The starting design is a 126-residue nanobody set against an RND efflux membrane fusion protein from Enterobacterales, with its CDR3 running along a target strand and its CDR2 resting close by.

The target sequence, possibly one domain of the protein, is: MDTQQNAVVIPAAALQMGNEGHFVWVLNDENKVSKHSVTPGIQDSQKVVISAGLSAGDRVVTDGIDRLTEGAKVEVVTASSGEQAQPAPRQSGKHGARS

The starting design is: EVQLVESGGGLVQPGGSLRLSCAASGRTSRNLAMAWFRQAPGQEREFVAGIILIWDYSLYADSVRGRFTNSRDNSKNTLYLQMNSLRAEDTAVYYCAAQYVRTDVVVFSEENMEYWGQGTLVTVSS

The two are predicted to dock like this:
């Protein structure tokens, strides 16, 4: 086990498993999401340490993940204790309504 | 706007124990994440242990896991680091640091910490 010079911690709900391994949805400056491959470390039911793939200032999605696709725009909901991202409300096109 | 004052450093023999304190004052809140870093002579400052207050979540560098424990006294805004089974390689200046938690990604790096104490020297020597 190598020595870690810093540590990155995210909610466990943000951590996803895809065809290429673990990833998270990261928001860009336009509040659009993209998949970022990550290497998870120590994890419990609420939090996970990420050893690679995330940087300071990155924002991750923790709620509404089932409806996300690459490049989707989300609405950011700000709380006093932190910032959370949610998919933006949209006019219904039936797409994704059965999730 | 946050002031951090460390205390509790000193000289201790290998295998011994020491408890560091970090008193926080100023505009403290539960949206702080606090950490201990250390710097040995000729080395880069490295993360030792951290706590994210709003999550009540503690984490540790692999080199100290099982030997060092964070704890805190909310009534005094004080973070403690209990250091047990000390080794010569634990010799360093220990720094308390803090940052505001702004997103669900909390990074404990020297560059991302916003407030620093002046440090307290821990020497482990026989």
């Amino acid at each position: 086990m190598d020595t870690q010079q810093n540590a990155v911690v995210i909610p466990a709900a943000a951590l996803q498993m895809g065809n290429e391994g673990h990833f998270v949805w990261v928001l860009n400056d336009e509040n659009k999401v993209s998949k970022h491959s990550v290497t998870p470390g120590i994890q419990d039911s609420q939090k996970v340490v990420i050893s690679a793939g995330l940087s300071a200032g990155d924002r991750v999605v923790t709620d509404g993940i089932d409806r996300l696709t690459e490049g989707a725009k989300v609405e950011v909901v700000t709380a006093s204790s932190g910032e959370q991202a949610q998919p933006a409300p949209r006019q219904s096109g039936k797409h994704g309504a059965r999730s | 706007e946050v002031q951090l004052v460390e205390s509790g450093g000193g000289l201790v023999q290998p295998g011994g124990s020491l408890r560091l304190s970090c008193a926080a004052s100023g505009r403290t809140s539960r949206n702080l994440a606090m950490a201990w870093f250390r710097q040995a002579p000729g080395q880069e400052r490295e993360f030792v242990a951290g706590i994210i207050l709003i999550w009540d979540y503690s984490l540790y560098a692999d080199s100290v896991r099982g030997r060092f424990t964070n704890s805190r006294d909310n009534s005094k805004n004080t973070l403690y680091l209990q250091m047990n089974s000390l080794r010569a390689e634990d010799t360093a200046v220990y720094y308390c640091a803090a940052q505001y938690v702004r997103t669900d990604v909390v990074v404990f790096s020297e560059e991302n910490m916003e407030y620093w104490g002046q440090g307290t020297l821990v020497t482990v020597s026989s």

Numbering is sequential along each chain and follows no antibody scheme. Binder V106 and F108 form backbone hydrogen bonds with target V9 and A7, respectively, much as neighbouring strands pair in a sheet. Binder V105 lies against target I10, D58 and V60, and binder D104 against target P11 and T62. From CDR2, I52, W55, Y57 and L59 gather around target V9, with both aromatic rings also reaching target K47. All structures and effects described here are computational predictions, judged at the interface, and none is measured.

Introduced into the binder, Y to F at position 57 gives a predicted affinity that is compromised. The tyrosine lies against target V9 and K47, whereas the phenylalanine candidate cannot be placed reliably. Only a hydroxyl is removed, which suggests that this polar group matters.

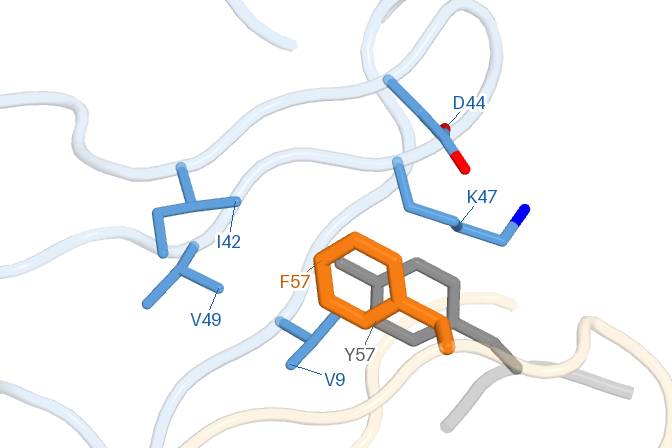
Y to F at position 57, with the old side chain in gray, the new in orange, and target residues including V9, D44 and K47 in blue. The close-ups each come from a single predicted structure, whose polar contacts are dashed; the text follows the consensus of the predictions, so the two can differ.

Bearing V to I at position 106, the binder is predicted to hold the target less strongly. The valine pairs with the backbone of target V9, but isoleucine yields no dependable pose. There may be little room here for even one more carbon.

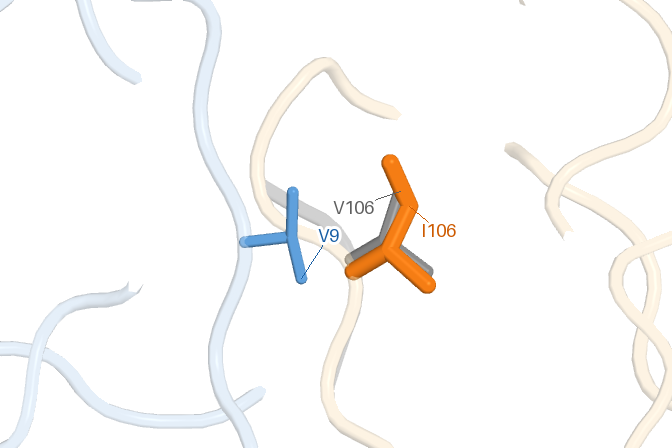
V to I at position 106, with target V9.

Mutate W to D at position 55, and the result is an improvement in predicted binding. The tryptophan covers target V9, P11 and K47; the aspartate keeps only K47, but forms a salt bridge with it, and binder F108 gains contact with target V9. Pairing the lysine's charge appears to be worth more than a broad aromatic surface. This candidate becomes the running best.

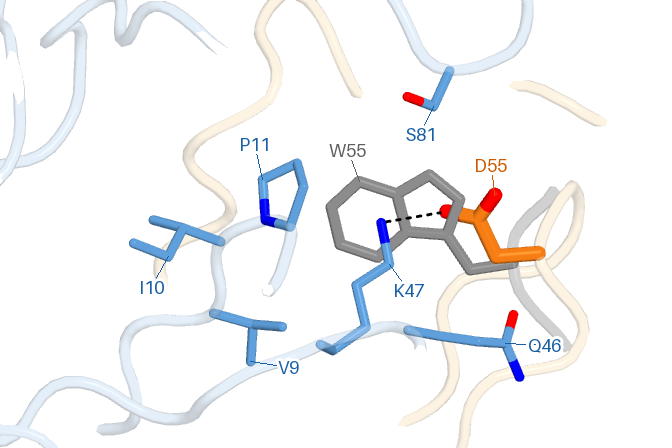
W to D at position 55, with target V9, P11 and K47.

In the candidate that repeats Y to F at position 57 on this new background, the modelled bond with the target is weaker than in the running best. The ring adds target D44 and V49 to its contacts with V9 and K47, but the pose shifts and binder S109 leaves target N6. A wholly nonpolar ring probably makes a poor neighbour for the charged D44 and K47.

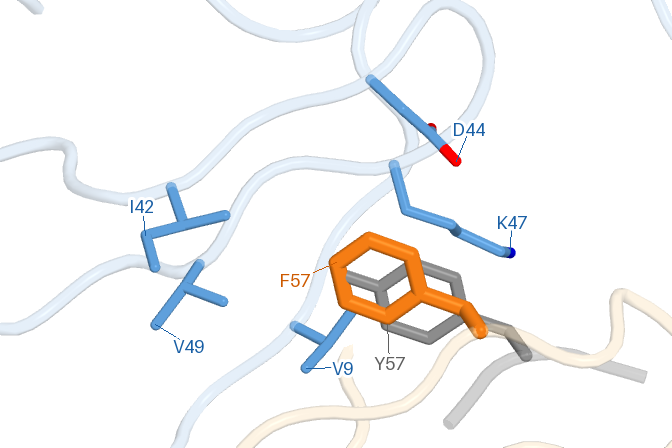
Y to F at position 57, with target V9, D44, K47 and V49.

Together, V to L at position 106 and F to I at position 108 weaken predicted binding. Both backbone hydrogen bonds survive, but the phenylalanine's packing against target A7 and V9 disappears, and binder I52 and Y57 also lose V9. A new backbone bond between binder F47 and target Q4 does not compensate. Uncovering V9 is a plausible cause, though the pair does not separate the two mutations.

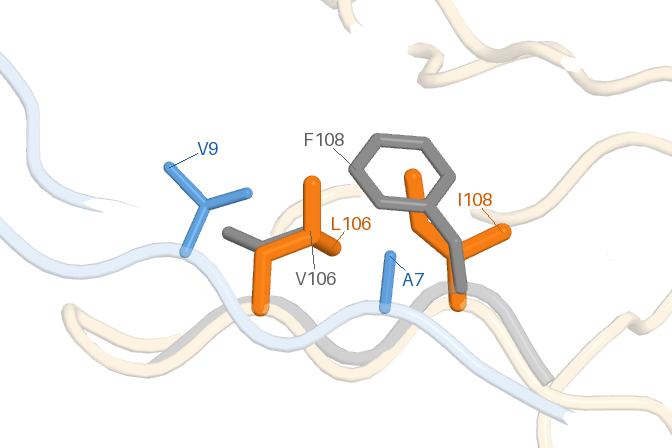
V to L at position 106 and F to I at position 108, with target A7 and V9.

Introduced together, I to L at position 54 and V to F at position 105 lower the computed affinity. Binder position 54 has no lasting contact with either residue. The phenylalanine retains target I10, D58 and V60 and spreads to target V8, L54, S55 and A56 as the pose shifts. Its bulk may displace the binder, although a contribution from the leucine cannot be excluded.

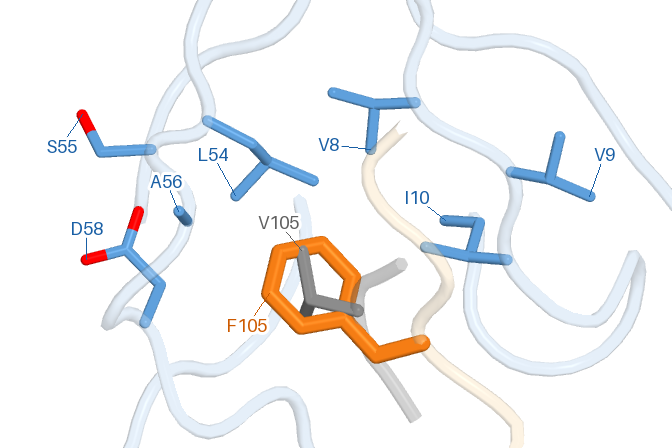
V to F at position 105, with target V8, I10, L54, S55, A56 and D58.

Bearing V to A at position 107, the binder is expected to bind with about the same strength. Alanine keeps target A56 and gives up V8, so that contact seems dispensable. The running best retains valine.

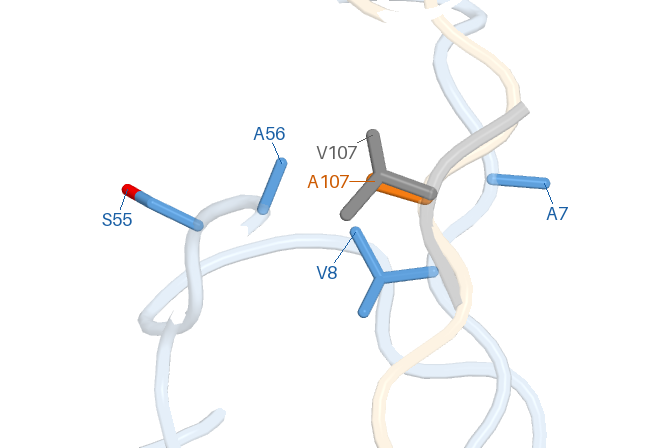
V to A at position 107, with target V8 and A56.

Combine Y to W at position 57 with N to T at position 112, and predicted binding improves. Tryptophan preserves the contacts with target V9 and K47, extends to Q46 and D44, and hydrogen-bonds to D44, although binder I52 and L59 lose V9. Position 112 only grazes target A56 before and after. The indole, an aromatic surface carrying a hydrogen-bond donor, offers a likely explanation, but neither mutation is tested alone. Both pass into the running best.

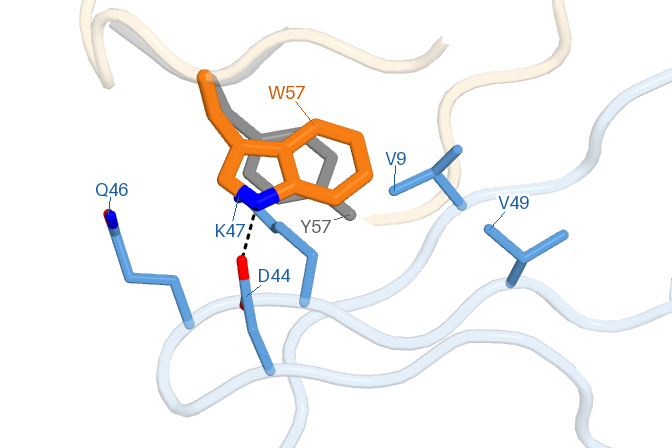
Y to W at position 57, with target V9, D44, Q46 and K47.

In the candidate with V to M at position 105, the predicted bond is about as strong as in the running best. Methionine keeps target I10 and D58 and exchanges V60 for V8 and A56. A flexible hydrophobic chain appears to fit without net benefit, and it is not carried forward.

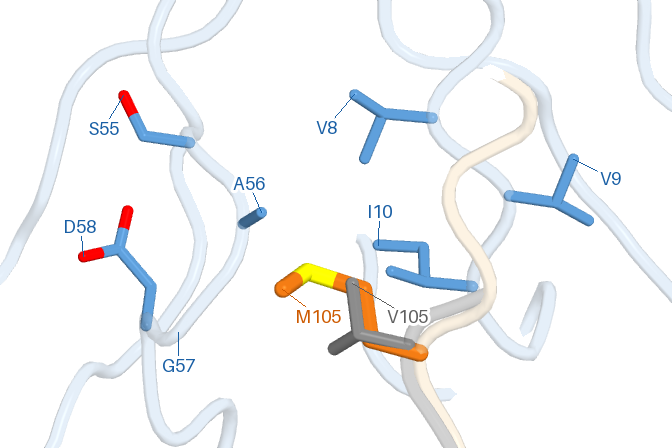
V to M at position 105, with the old binder laid onto the new pose beside target V8, I10, A56 and D58.

V to F at position 106 greatly weakens predicted binding. Where valine pairs with target V9, the phenylalanine candidate finds no reliable placement. Taken with the milder loss for isoleucine, this suggests that added bulk here obstructs strand pairing.

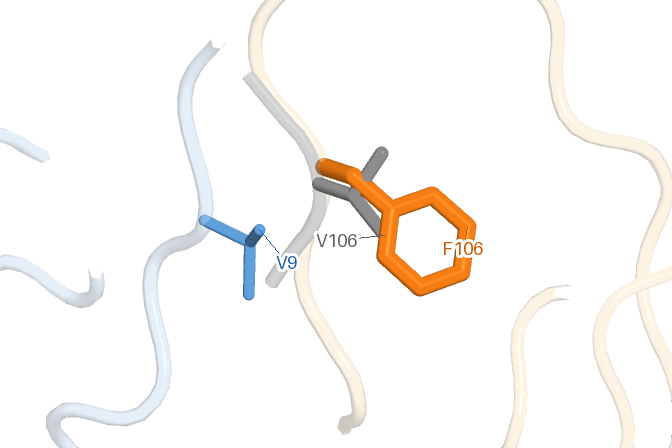
V to F at position 106, with target V9.

Introduced alone, F to I at position 108 reduces the predicted affinity. The backbone bond to target A7 persists, but the ring's contacts with A7 and V9 are lost. Binder I52 regains target V9, while binder L59 leaves target V49. The aromatic side chain thus seems to contribute beyond backbone pairing.

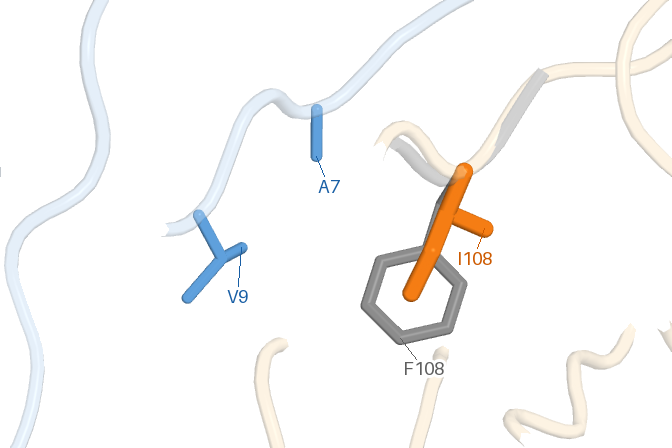
F to I at position 108, with target A7 and V9.

Bearing V to A at position 105 and S to N at position 109, the binder is modelled to bind less strongly. Alanine loses target I10 and V60, and both it and binder T103 hydrogen-bond to the backbone of target G57. Further along, N109 only brushes target N6, which serine contacts steadily, and binder F108 loses its backbone bond and its packing. The loop seems to gain a hold at one end at the expense of the other, through either mutation or both.

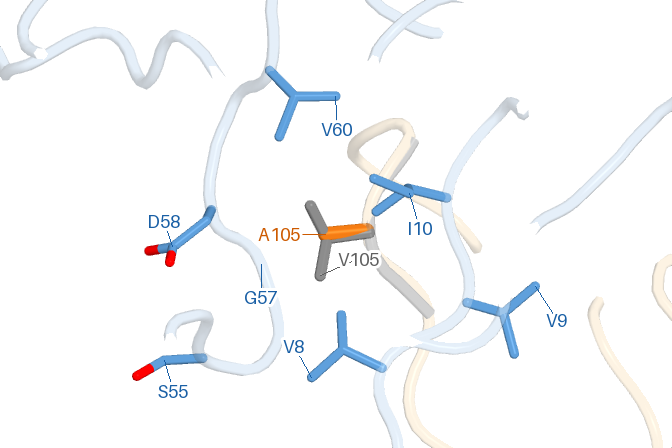
V to A at position 105, with target I10, G57, D58 and V60.

Pair D to I at position 104 with S to N at position 109, and the result is a steep decline in predicted binding. Isoleucine adds target V60 and G82 to P11 and T62, N109 hydrogen-bonds to target N6, and binder V105 loses target D58. These contacts do not explain so large a fall.

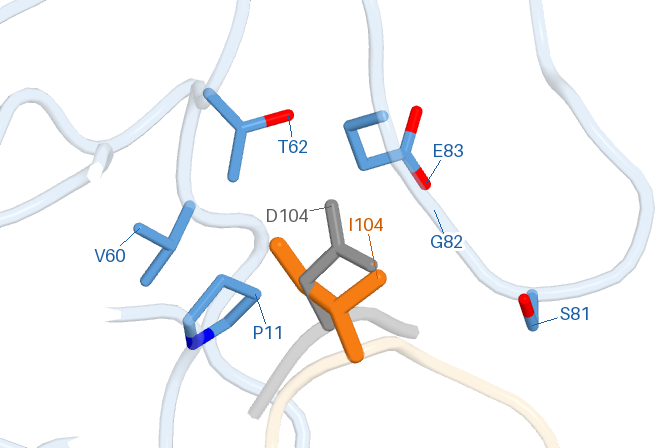
D to I at position 104, with target P11, V60, T62 and G82.

In the candidate with V to K at position 107, computed binding roughly matches the running best, which stays as it is. Lysine retains target V8 and A56 and reaches N6, while binder F108 loses its packing against target A7. Since both alanine and lysine are tolerated, this position is probably partly exposed.

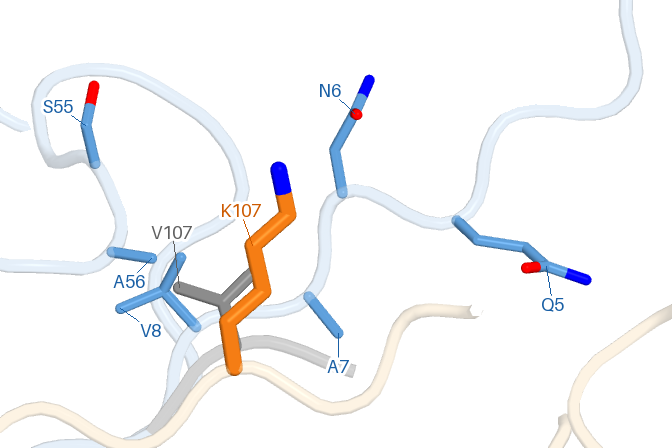
V to K at position 107, with target N6, V8 and A56.

D to S at position 55, together with S to N at position 109, sharply weakens predicted binding. Serine merely skims target Q46 and K47, and the salt bridge is gone; N109 again hydrogen-bonds to target N6. Losing the charge pair is a plausible cost, but every candidate carrying N109 fares worse, so the asparagine may share responsibility.

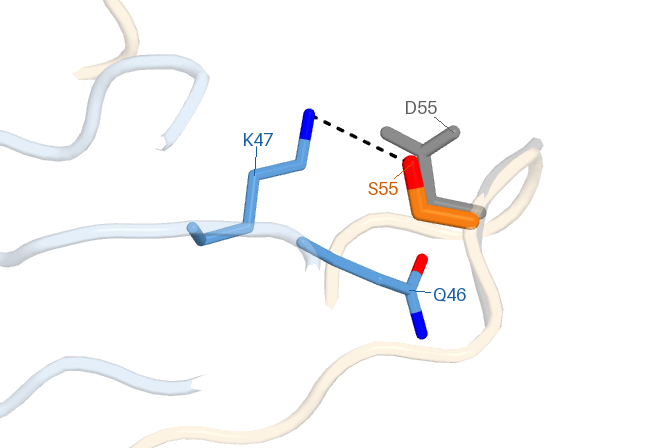
D to S at position 55, with target Q46 and K47.

Introduced together, D to R at position 55 and T to P at position 103 severely compromise the predicted affinity. No trustworthy pose emerges to compare with the aspartate's salt bridge to target K47 or the threonine's hydrogen bond to the backbone of target D58. Arginine would bring a like charge to the lysine, and proline cannot donate a hydrogen bond, so either could be damaging.

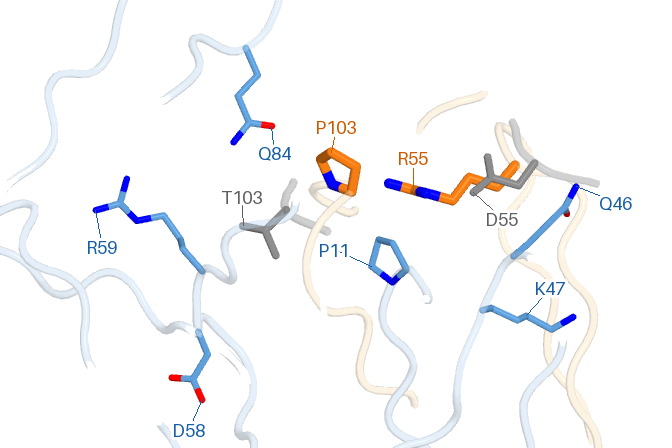
D to R at position 55 and T to P at position 103, with target K47, D58 and R59.

Bearing D to N at position 104, the binder is predicted to bind more strongly. Asparagine keeps target P11, exchanges T62 for V60 and E83, and hydrogen-bonds to the backbone of V60. The amide is nearly the same size as the carboxylate, but it can donate a hydrogen bond and presumably sits more easily beside the acidic E83. This candidate becomes the running best.

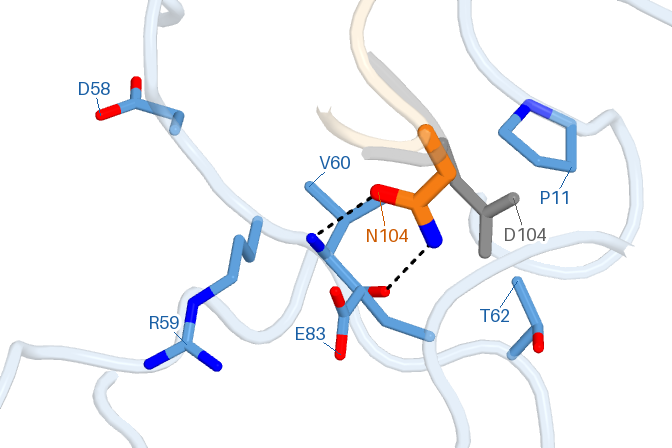
D to N at position 104, with target P11, V60, T62 and E83.

Mutate F to N at position 108, and predicted binding falls sharply. The phenylalanine lies across target A7 and V9, whereas the asparagine candidate's placement is uncertain. Since isoleucine costs less, this site appears to need a hydrophobic side chain and to prefer the ring.

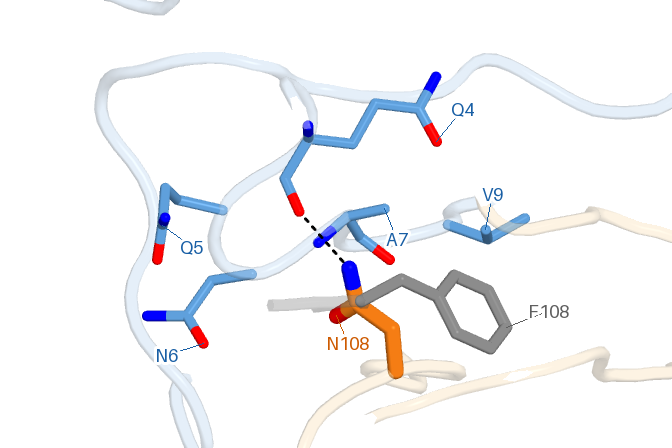
F to N at position 108, with target A7 and V9.

In the candidate with T to Y at position 103, the modelled bond is weaker than in the running best. Tyrosine still meets target R59 but loses target G57 and the hydrogen bond to the D58 backbone. Its hydroxyl probably lies too far from the main chain to replace that of threonine, which is retained.

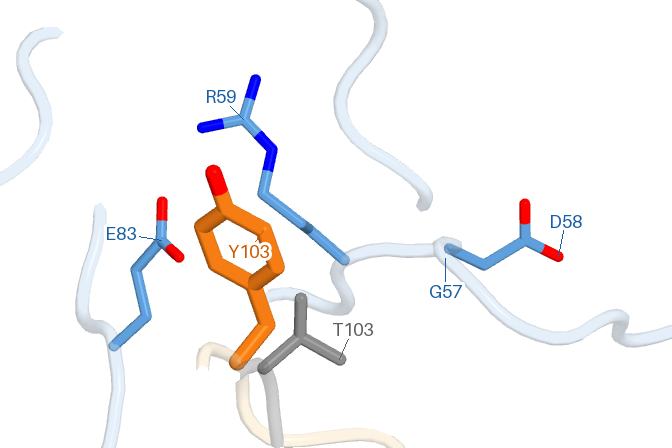
T to Y at position 103, with target G57, D58 and R59.

The best design overall combines W to D at position 55, Y to W at position 57, D to N at position 104 and N to T at position 112. Its interface is modelled with confidence, and its predicted binding is far better than that of the starting design.

Its sequence is: EVQLVESGGGLVQPGGSLRLSCAASGRTSRNLAMAWFRQAPGQEREFVAGIILIDDWSLYADSVRGRFTNSRDNSKNTLYLQMNSLRAEDTAVYYCAAQYVRTNVVVFSEETMEYWGQGTLVTVSS

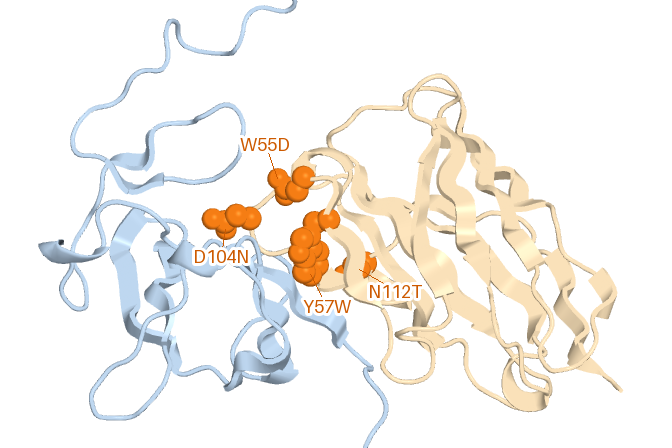
The whole final complex, with the target in pale blue, the binder in pale orange, and side chains that differ from the start as orange spheres.

Against this target, the predictions favour a CDR3 that pairs its backbone with target A7 and V9, using a compact valine at binder position 106 and an aromatic ring at 108. Just before that stretch, they favour short, neutral hydrogen-bond donors, T103 and N104, facing the backbone of target D58 and V60, followed by a medium-sized hydrophobic residue such as valine or methionine at 105. Position 107 accepts small and long side chains alike. In CDR2, the preferred arrangement is an acid at 55 to pair with target K47 and an aromatic residue with a donor at 57 to reach target D44.

The predictions argue against extra bulk at binder position 106, a smaller or polar residue at 108, phenylalanine at 57 and tyrosine at 103. More tentatively, because the evidence comes from paired mutations, they also disfavour serine or arginine at 55, proline at 103, isoleucine at 104, a very small or bulky residue at 105 and asparagine at 109. Throughout, they reward well-matched polar groups and intact strand pairing more consistently than a wider spread of contacts.